# Designing a minibinder against a NERD domain-containing protein

A tryptophan on a β-strand was the landmark of this site on a NERD domain-containing protein from Alphaproteobacteria. The site also offered a short glycine-serine loop and two more aromatic residues in other loops.

Target sequence: MSKIVLGGEFDGALRERTRRVLHEAGAKLASSEWGIGGSQELTVEEWILDGATLILEAKTYMGLSLSGPDDLVVRITDALGSSQAT

The starting design, a helical minibinder of 92 residues: NEDEAKLRTIAELIAIFDSLMDRIKEVLKKIKPEDVEKARERITELHKRFREAEDRLLNGEDLSEVIEAFENILEDARALLSELEAIAEEDN

In silico complex, binder last:
Amino acid sequence: MSKIVLGGEFDGALRERTRRVLHEAGAKLASSEWGIGGSQELTVEEWILDGATLILEAKTYMGLSLSGPDDLVVRITDALGSSQAT
Amino acid sequence: NEDEAKLRTIAELIAIFDSLMDRIKEVLKKIKPEDVEKARERITELHKRFREAEDRLLNGEDLSEVIEAFENILEDARALLSELEAIAEEDN
């Protein structure tokens, strides 16, 4: 299990690019939760890839992060790097 | 002194924002999911602007300008809350 911060919690373009990479890798969105509390906002998405769960999370003060099995996190972050470069 | 008064004003504006967001959270519970989704982008934008104003404060920007930024955010937050309360009453 690993967690990597991809960028800022309000970087909508990065979030949408990450969602696209997840979809292209064959992941399916299983759930999406959104909430607020005082000055903080949280979005949590569960994505299923190869029978495992990846969590894409945007949290005020903590950034946009991807977490899950090490090999899947590496696979998605590598694809994000290739997508940015193209 | 004057900076102390401005810092107290900022603390008050921050507390009001926290309260307005908590009220919005409660009103959203009374609103249809499709209407909650329509408001979500506006709420996210308010949180983004709020975080940016906090950064300006921490970076030592002019306190009067920081106050103005928070006041503008609160004006928009109050307007959003009022709109959502009206929607919640229609959905009753």
């Amino acid at each position: 299990m690993s967690k990597i911060v991809l960028g800022g919690e309000f970087d909508g373009a990065l979030r949408e690019r990450t969602r696209r990479v997840l979809h292209e890798a064959g992941a399916k969105l299983a759930s999406s939760e959104w909430g607020i509390g005082g000055s903080q906002e949280l979005t949590v998405e569960e994505w299923i890839l190869d029978g495992a769960t990846l969590i894409l999370e945007a949290k005020t003060y903590m950034g946009l992060s991807l977490s899950g099995p090490d090999d899947l996190v590496v696979r998605i972050t590598d694809a994000l790097g290739s997508s940015q470069a193209t | 002194n004057e900076d102390e008064a401005k810092l107290r004003t900022i603390a008050e504006l921050i507390a009001i924002f926290d309260s307005l967001m908590d009220r919005i959270k409660e009103v959203l519970k009374k609103i249809k999911p499709e209407d909650v989704e329509k408001a979500r982008e506006r709420i996210t934008e308010l949180h983004k602007r709020f975080r940016e104003a906090e950064d300006r404060l921490l970076n030592g920007e002019d306190l009067s300008e920081v106050i103005e930024a928070f006041e503008n955010i609160l004006e928009d937050a109050r307007a959003l809350l009022s709109e959502l309360e009206a929607i919640a009453e229609e959905d009753n």

Binder helix 1 lay along target W34, I36, G38 and S39. Helix 2 shared much of that surface and also reached target F10, Q40, E41 and Y61. Each mutant was compared with the template, the best design up to that point. All structures and binding outcomes here were computed, and none was measured.

## H47Y

Following H47Y, the binder was predicted to bind more tightly, and the mutant became the template. In helix 2, the histidine had rested against target F10, I36, S39, Q40 and E41 and hydrogen-bonded to the S39 backbone. Tyrosine kept those neighbours but bonded to the backbones of target G38 and Q40 instead.

Its longer reach probably suited the main chain there, which glycine leaves unusually accessible. The gain came even though binder F17, M21 and F50 lost their packing against that loop.

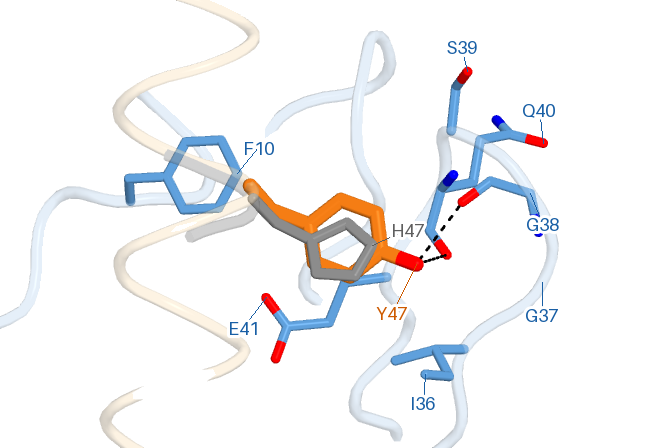
H47Y, with the old side chain gray, the new one orange, and target F10, I36 and G37 through E41 blue. These views use one predicted model apiece and draw its polar contacts as dashes; the text follows the consensus of the predictions, so the two can differ.

## D18N+T44R

With the D18N+T44R mutant, predicted binding was worse. In helix 1, N18 preserved the aspartate's contacts with target G38 and S39. In helix 2, R44 still lay against target F10 and E41, but traded threonine's hydrogen bond to E41 for one to the F10 backbone. That trade was a plausible cause, although neither substitution was tested alone.

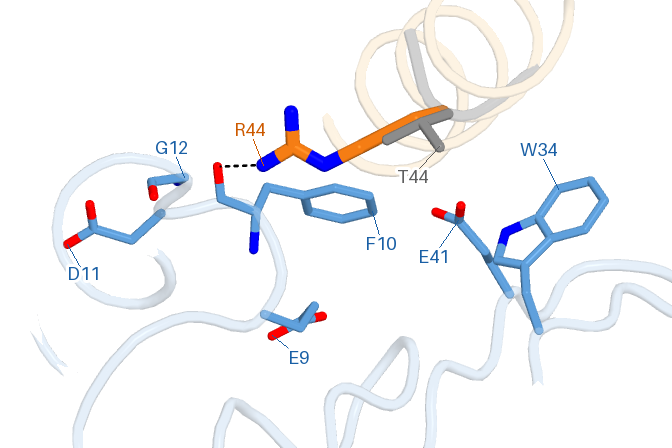
T44R among target residues including F10, W34 and E41.

## E54K

As for E54K, computed binding suffered. The helix 2 glutamate had both packed against and hydrogen-bonded to target Y61, whereas lysine hardly reached it. Binder Y47 also lost its bond to the target Q40 backbone. Lysine cannot accept a hydrogen bond from a tyrosine hydroxyl, and leaving Y61 without a replacement partner may have been costly, as may the reversed charge.

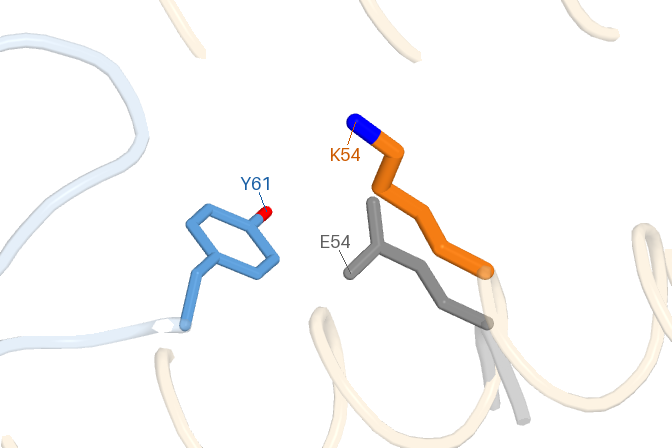
E54K beside target Y61.

## T44V+E54Y

T44V+E54Y on the binder brought predicted binding down relative to the template. Valine, lacking threonine's hydroxyl, lost the hydrogen bond to target E41 while adding contact with W34. Binder Y54 leaned on target Y61 without bonding to it.

Elsewhere, binder F17 and F50 regained contact with target S39, and binder Y47 lost its bond to target Q40. The added packing apparently failed to repay the lost polar contacts, but the cost could not be assigned to either substitution.

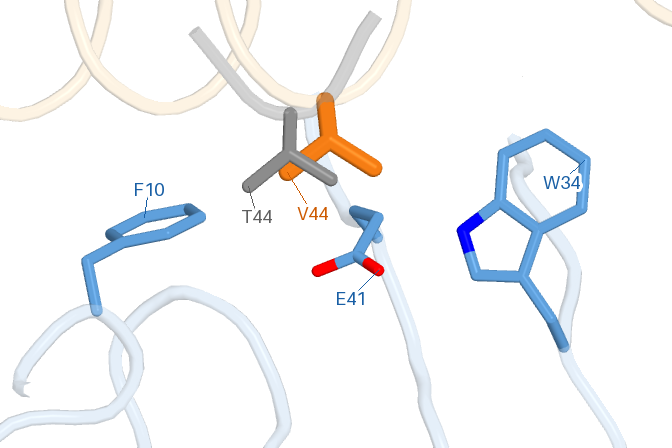
T44V with target F10, W34 and E41.

## R40V+K48L

In this model, R40V+K48L appeared to leave the binder far worse at binding. On helix 2, R40 had lain against target W34 and K48 against target F10. The mutant could not be placed reliably on the target, so its contacts were unknown. Long, positively charged side chains suit aromatic faces, and losing either or both might have caused the drop.

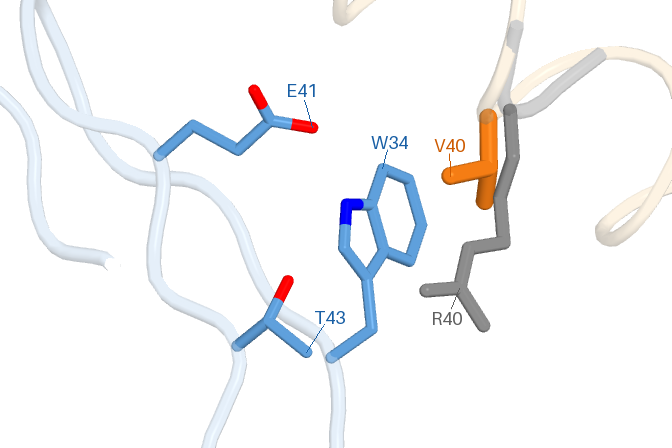
R40V laid onto the earlier design's pose, with target W34, E41 and T43.

## D22N

Following D22N, the binder was expected to bind about as tightly as the template, which was retained. Aspartate and asparagine at this helix 1 position both hydrogen-bonded to the target G38 backbone, suggesting that the bond did not need a negative charge.

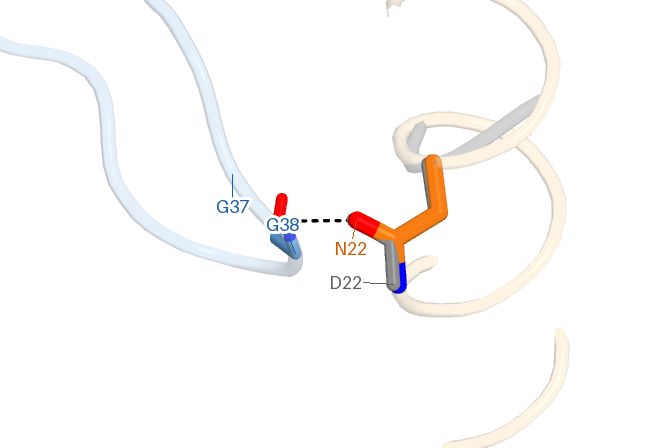
D22N beside target G37 and G38.

## R40E+T44V

The R40E+T44V mutant was predicted to bind far worse, and no trustworthy complex emerged. It reversed the charge of the residue that had covered target W34 and removed the hydroxyl that had bonded to target E41. An earlier mutant carrying T44V had still docked, so suspicion fell more on R40E, without proof.

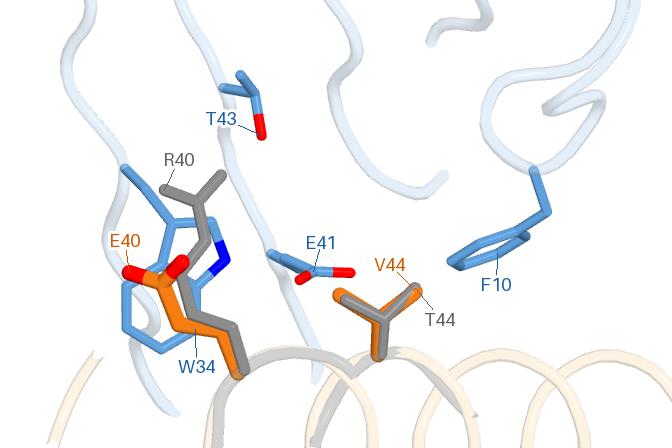
R40E+T44V laid onto the earlier design's pose, with target F10, W34, E41 and T43.

## D18A+F50H

In the case of D18A+F50H, modelled binding improved, and both substitutions joined H47Y in the template. In helix 1, A18 stayed against target G38 but gave up aspartate's hydrogen bonds to S39. In helix 2, F50 had only grazed target S39 and Y61, and H50 only grazed Y61.

These contacts did not explain the gain. Alanine favors helices and is easier to remove from water than aspartate, while histidine tolerates exposure better than phenylalanine. Either substitution might have helped.

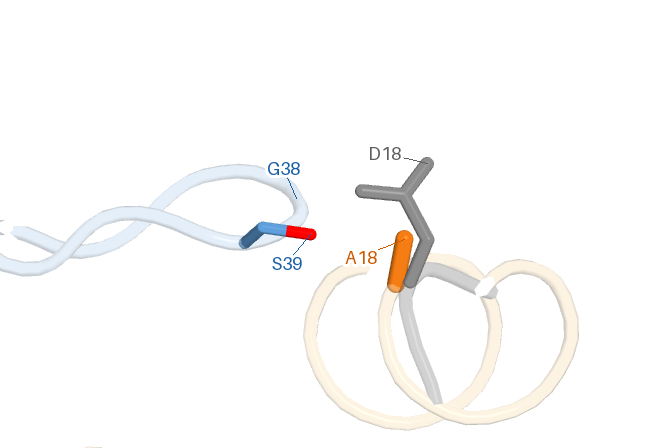
D18A beside target G38 and S39.

## I14K

I14K on the binder sent predicted binding far below the template's, leaving no dependable bound arrangement. The helix 1 isoleucine had made no consistent contact with the target, so the effect was probably indirect. A charge in place of a hydrophobic side chain may have disturbed the packing between the binder's helices.

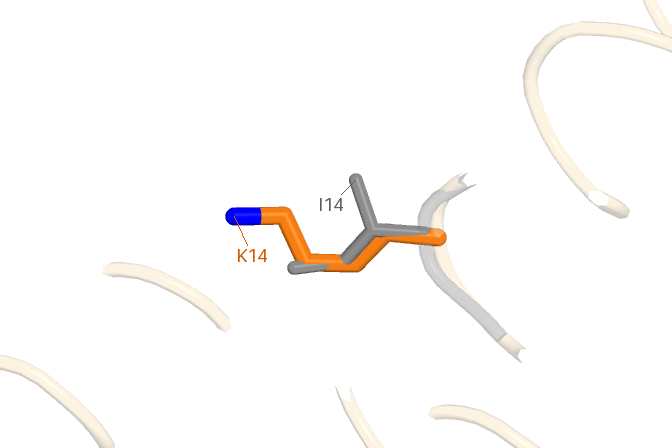
I14K laid onto the earlier design's pose, with no target residue close enough to draw.

## R40I

In this model, R40I appeared to make the binder much worse at binding. Arginine had rested on target W34, but with isoleucine the binder's placement became uncertain. This single substitution showed that position 40 mattered by itself. A short, branched hydrophobic residue apparently could not replace arginine's reach, its charge, or both.

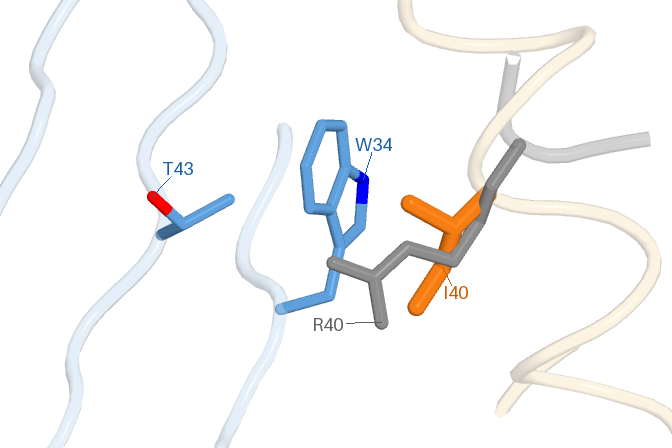
R40I with target W34 and T43.

## L28Y

After L28Y, predicted binding was about as tight as before, and the template stood. The helix 1 leucine had touched target W34, and tyrosine reached I36 as well. Binder M21 gained packing against target I36 and binder K25 bonded to its backbone, while binder Y47 lost its bond to target Q40. A more extensive interface thus brought no clear benefit.

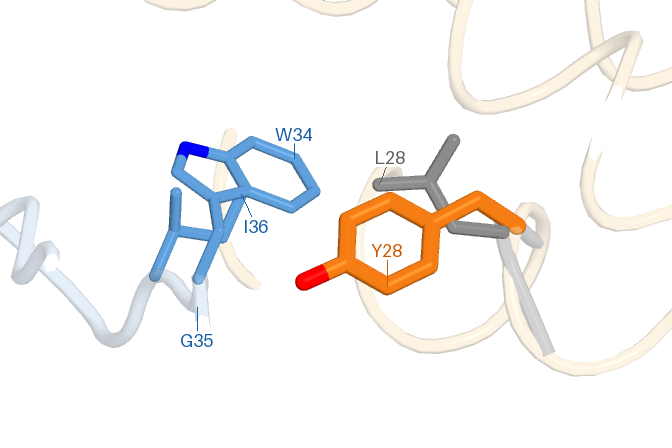
L28Y with target W34, G35 and I36.

## T44I

For the T44I mutant, the prediction was weaker binding. Isoleucine still sat against target F10 and E41 but could not hydrogen-bond to E41. Binder L28 also lost contact with target W34, and binder Y47 its bond to target Q40.

Every replacement for T44 that yielded a complex had lost the E41 bond, and each of those mutants fared worse. This suggested that threonine's hydroxyl mattered more than added bulk.

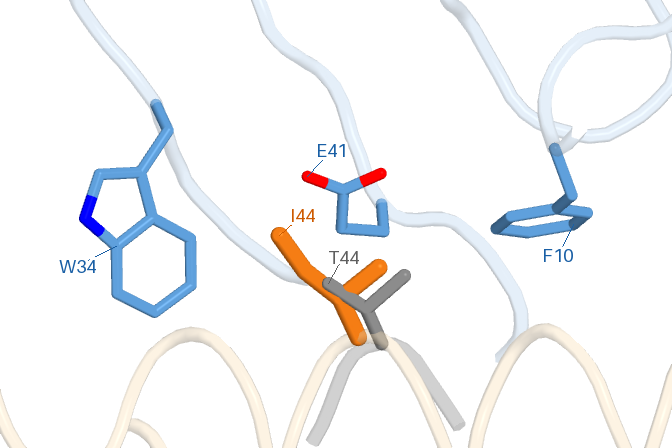
T44I with target F10, W34 and E41.

## L74V

As for L74V, computed binding was essentially unaffected, and the template kept leucine. Neither residue at this helix 3 position made lasting contact with the target, and the binder seemed to tolerate the smaller hydrophobic side chain.

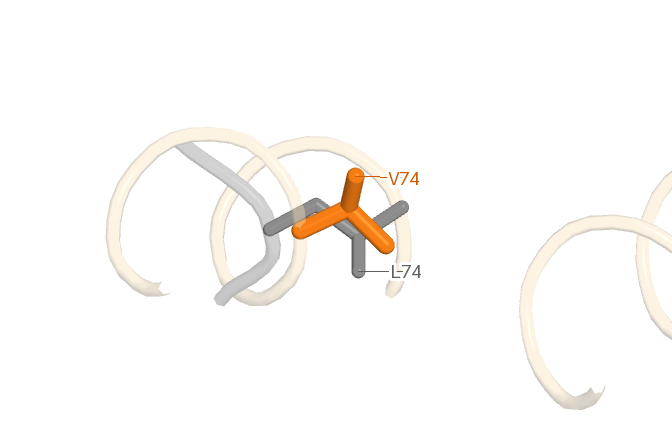
L74V, with no target residue close enough to draw.

## E54A

E54A on the binder left predicted binding roughly flat, and it was not adopted. Alanine still touched target Y61 but lost the hydrogen bond, while binder H50 now packed against Y61 and bonded to it. Histidine may have taken over glutamate's role. The earlier E54K and E54Y mutants had carried F50, which could offer no such bond.

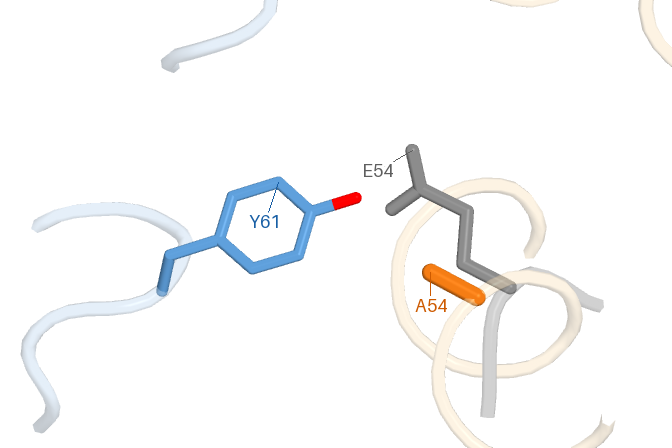
E54A beside target Y61.

## N72E

In this model, N72E appeared to leave the binder no better or worse at binding, so the template was unchanged. Neither asparagine nor glutamate at this helix 3 position engaged the target steadily, which probably explained why the added charge mattered little.

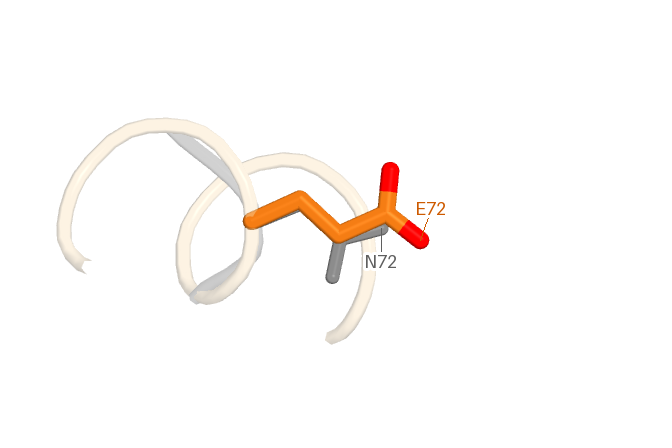
N72E, with no target residue near enough to show.

## N72G

Following N72G, the binder was predicted to hold the target about as tightly, and asparagine stayed. Glycine likewise made no stable target contact, though binder Y47 lost its bond to target Q40. Glycine often destabilizes helices, but no penalty was evident here.

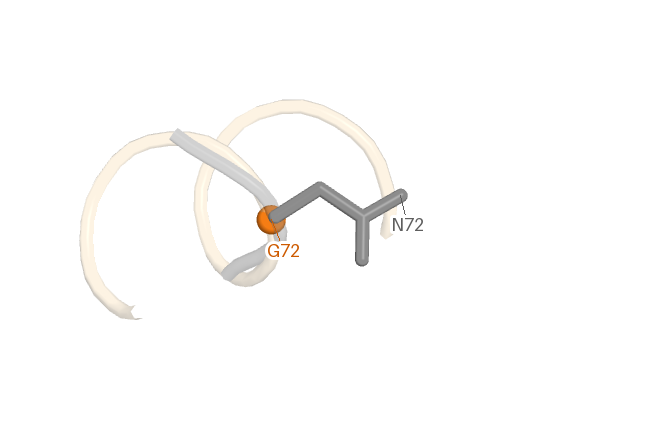
N72G, with no target residue within drawing range.

## D22N on the later template

The D22N mutant, now made with A18 and H50 present, again bound about the same in the prediction and was not kept. Asparagine preserved aspartate's hydrogen bond to the target G38 backbone, as it had before.

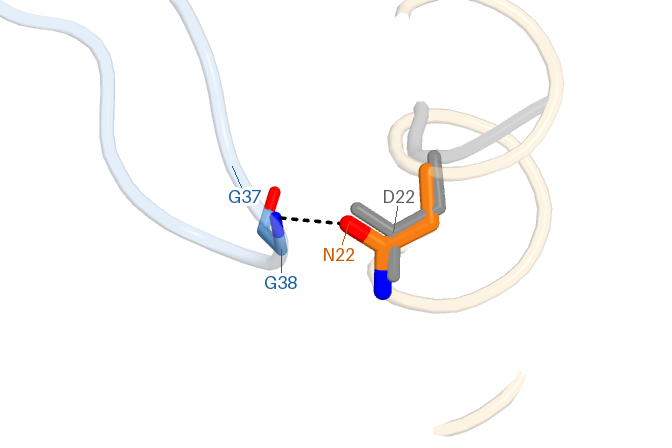
D22N with target G37 and G38.

## I24V

In the case of I24V, modelled binding was little changed, and the template remained. The helix 1 isoleucine had only brushed target I36, whereas valine settled against it. Binder Y47 lost its bond to target Q40, as in other neutral mutants, so that bond alone seemed dispensable.

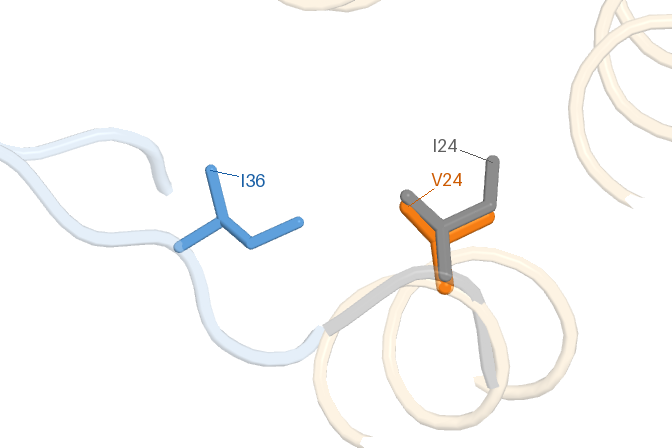
I24V beside target I36.

## R40K

R40K on the binder kept predicted binding about level, and arginine was retained. Lysine lay against target W34 as arginine had, although binder Y47 again lost its bond to target Q40. Given the large losses in mutants with valine, glutamate or isoleucine here, the position appeared to need a long, positively charged side chain.

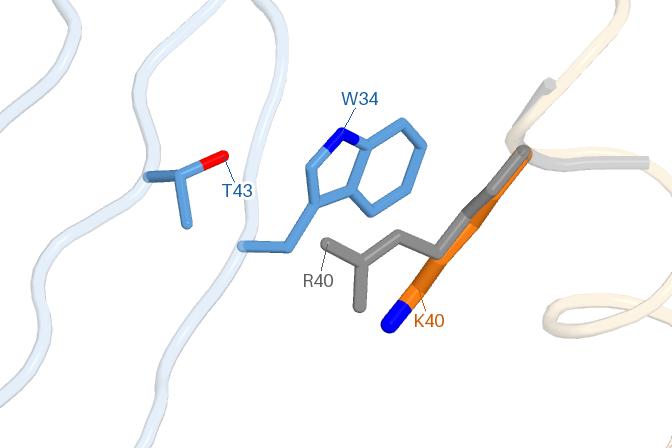
R40K with target W34 and T43.

## What this target wanted

The best design was H47Y+D18A+F50H. It was predicted to bind far better than the start, and its interface was modelled with confidence.

Final sequence: NEDEAKLRTIAELIAIFASLMDRIKEVLKKIKPEDVEKARERITELYKRHREAEDRLLNGEDLSEVIEAFENILEDARALLSELEAIAEEDN

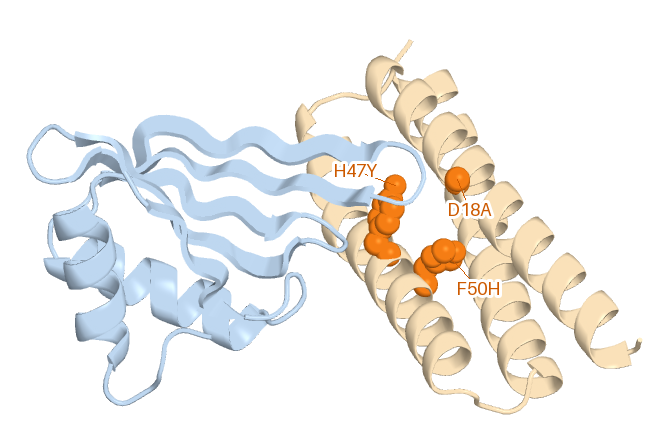
The whole final complex, with the target pale blue, the binder pale orange, and the side chains changed by H47Y+D18A+F50H as orange spheres.

The predictions favored an interface carried by binder helix 2. They preferred tyrosine at 47, reaching the backbone around target G38; arginine or lysine at 40, against target W34; and threonine at 44, bonded to target E41. Target Y61 seemed to want a hydrogen-bond partner, either binder E54 or H50. Binder K48 and R51 covered target F10, and R51 formed a salt bridge with target E9, though neither position was tested alone.

On helix 1, the predictions favored alanine at 18, tested only together with H50. They accepted aspartate or asparagine at 22 against the target G38 backbone, and leucine or tyrosine at 28 against target W34. The helix 3 substitutions made little difference. The choices to avoid, by these predictions, were short branched or acidic residues at binder position 40, loss of the hydroxyl at 44, lysine at 54, and lysine in place of the hydrophobic I14.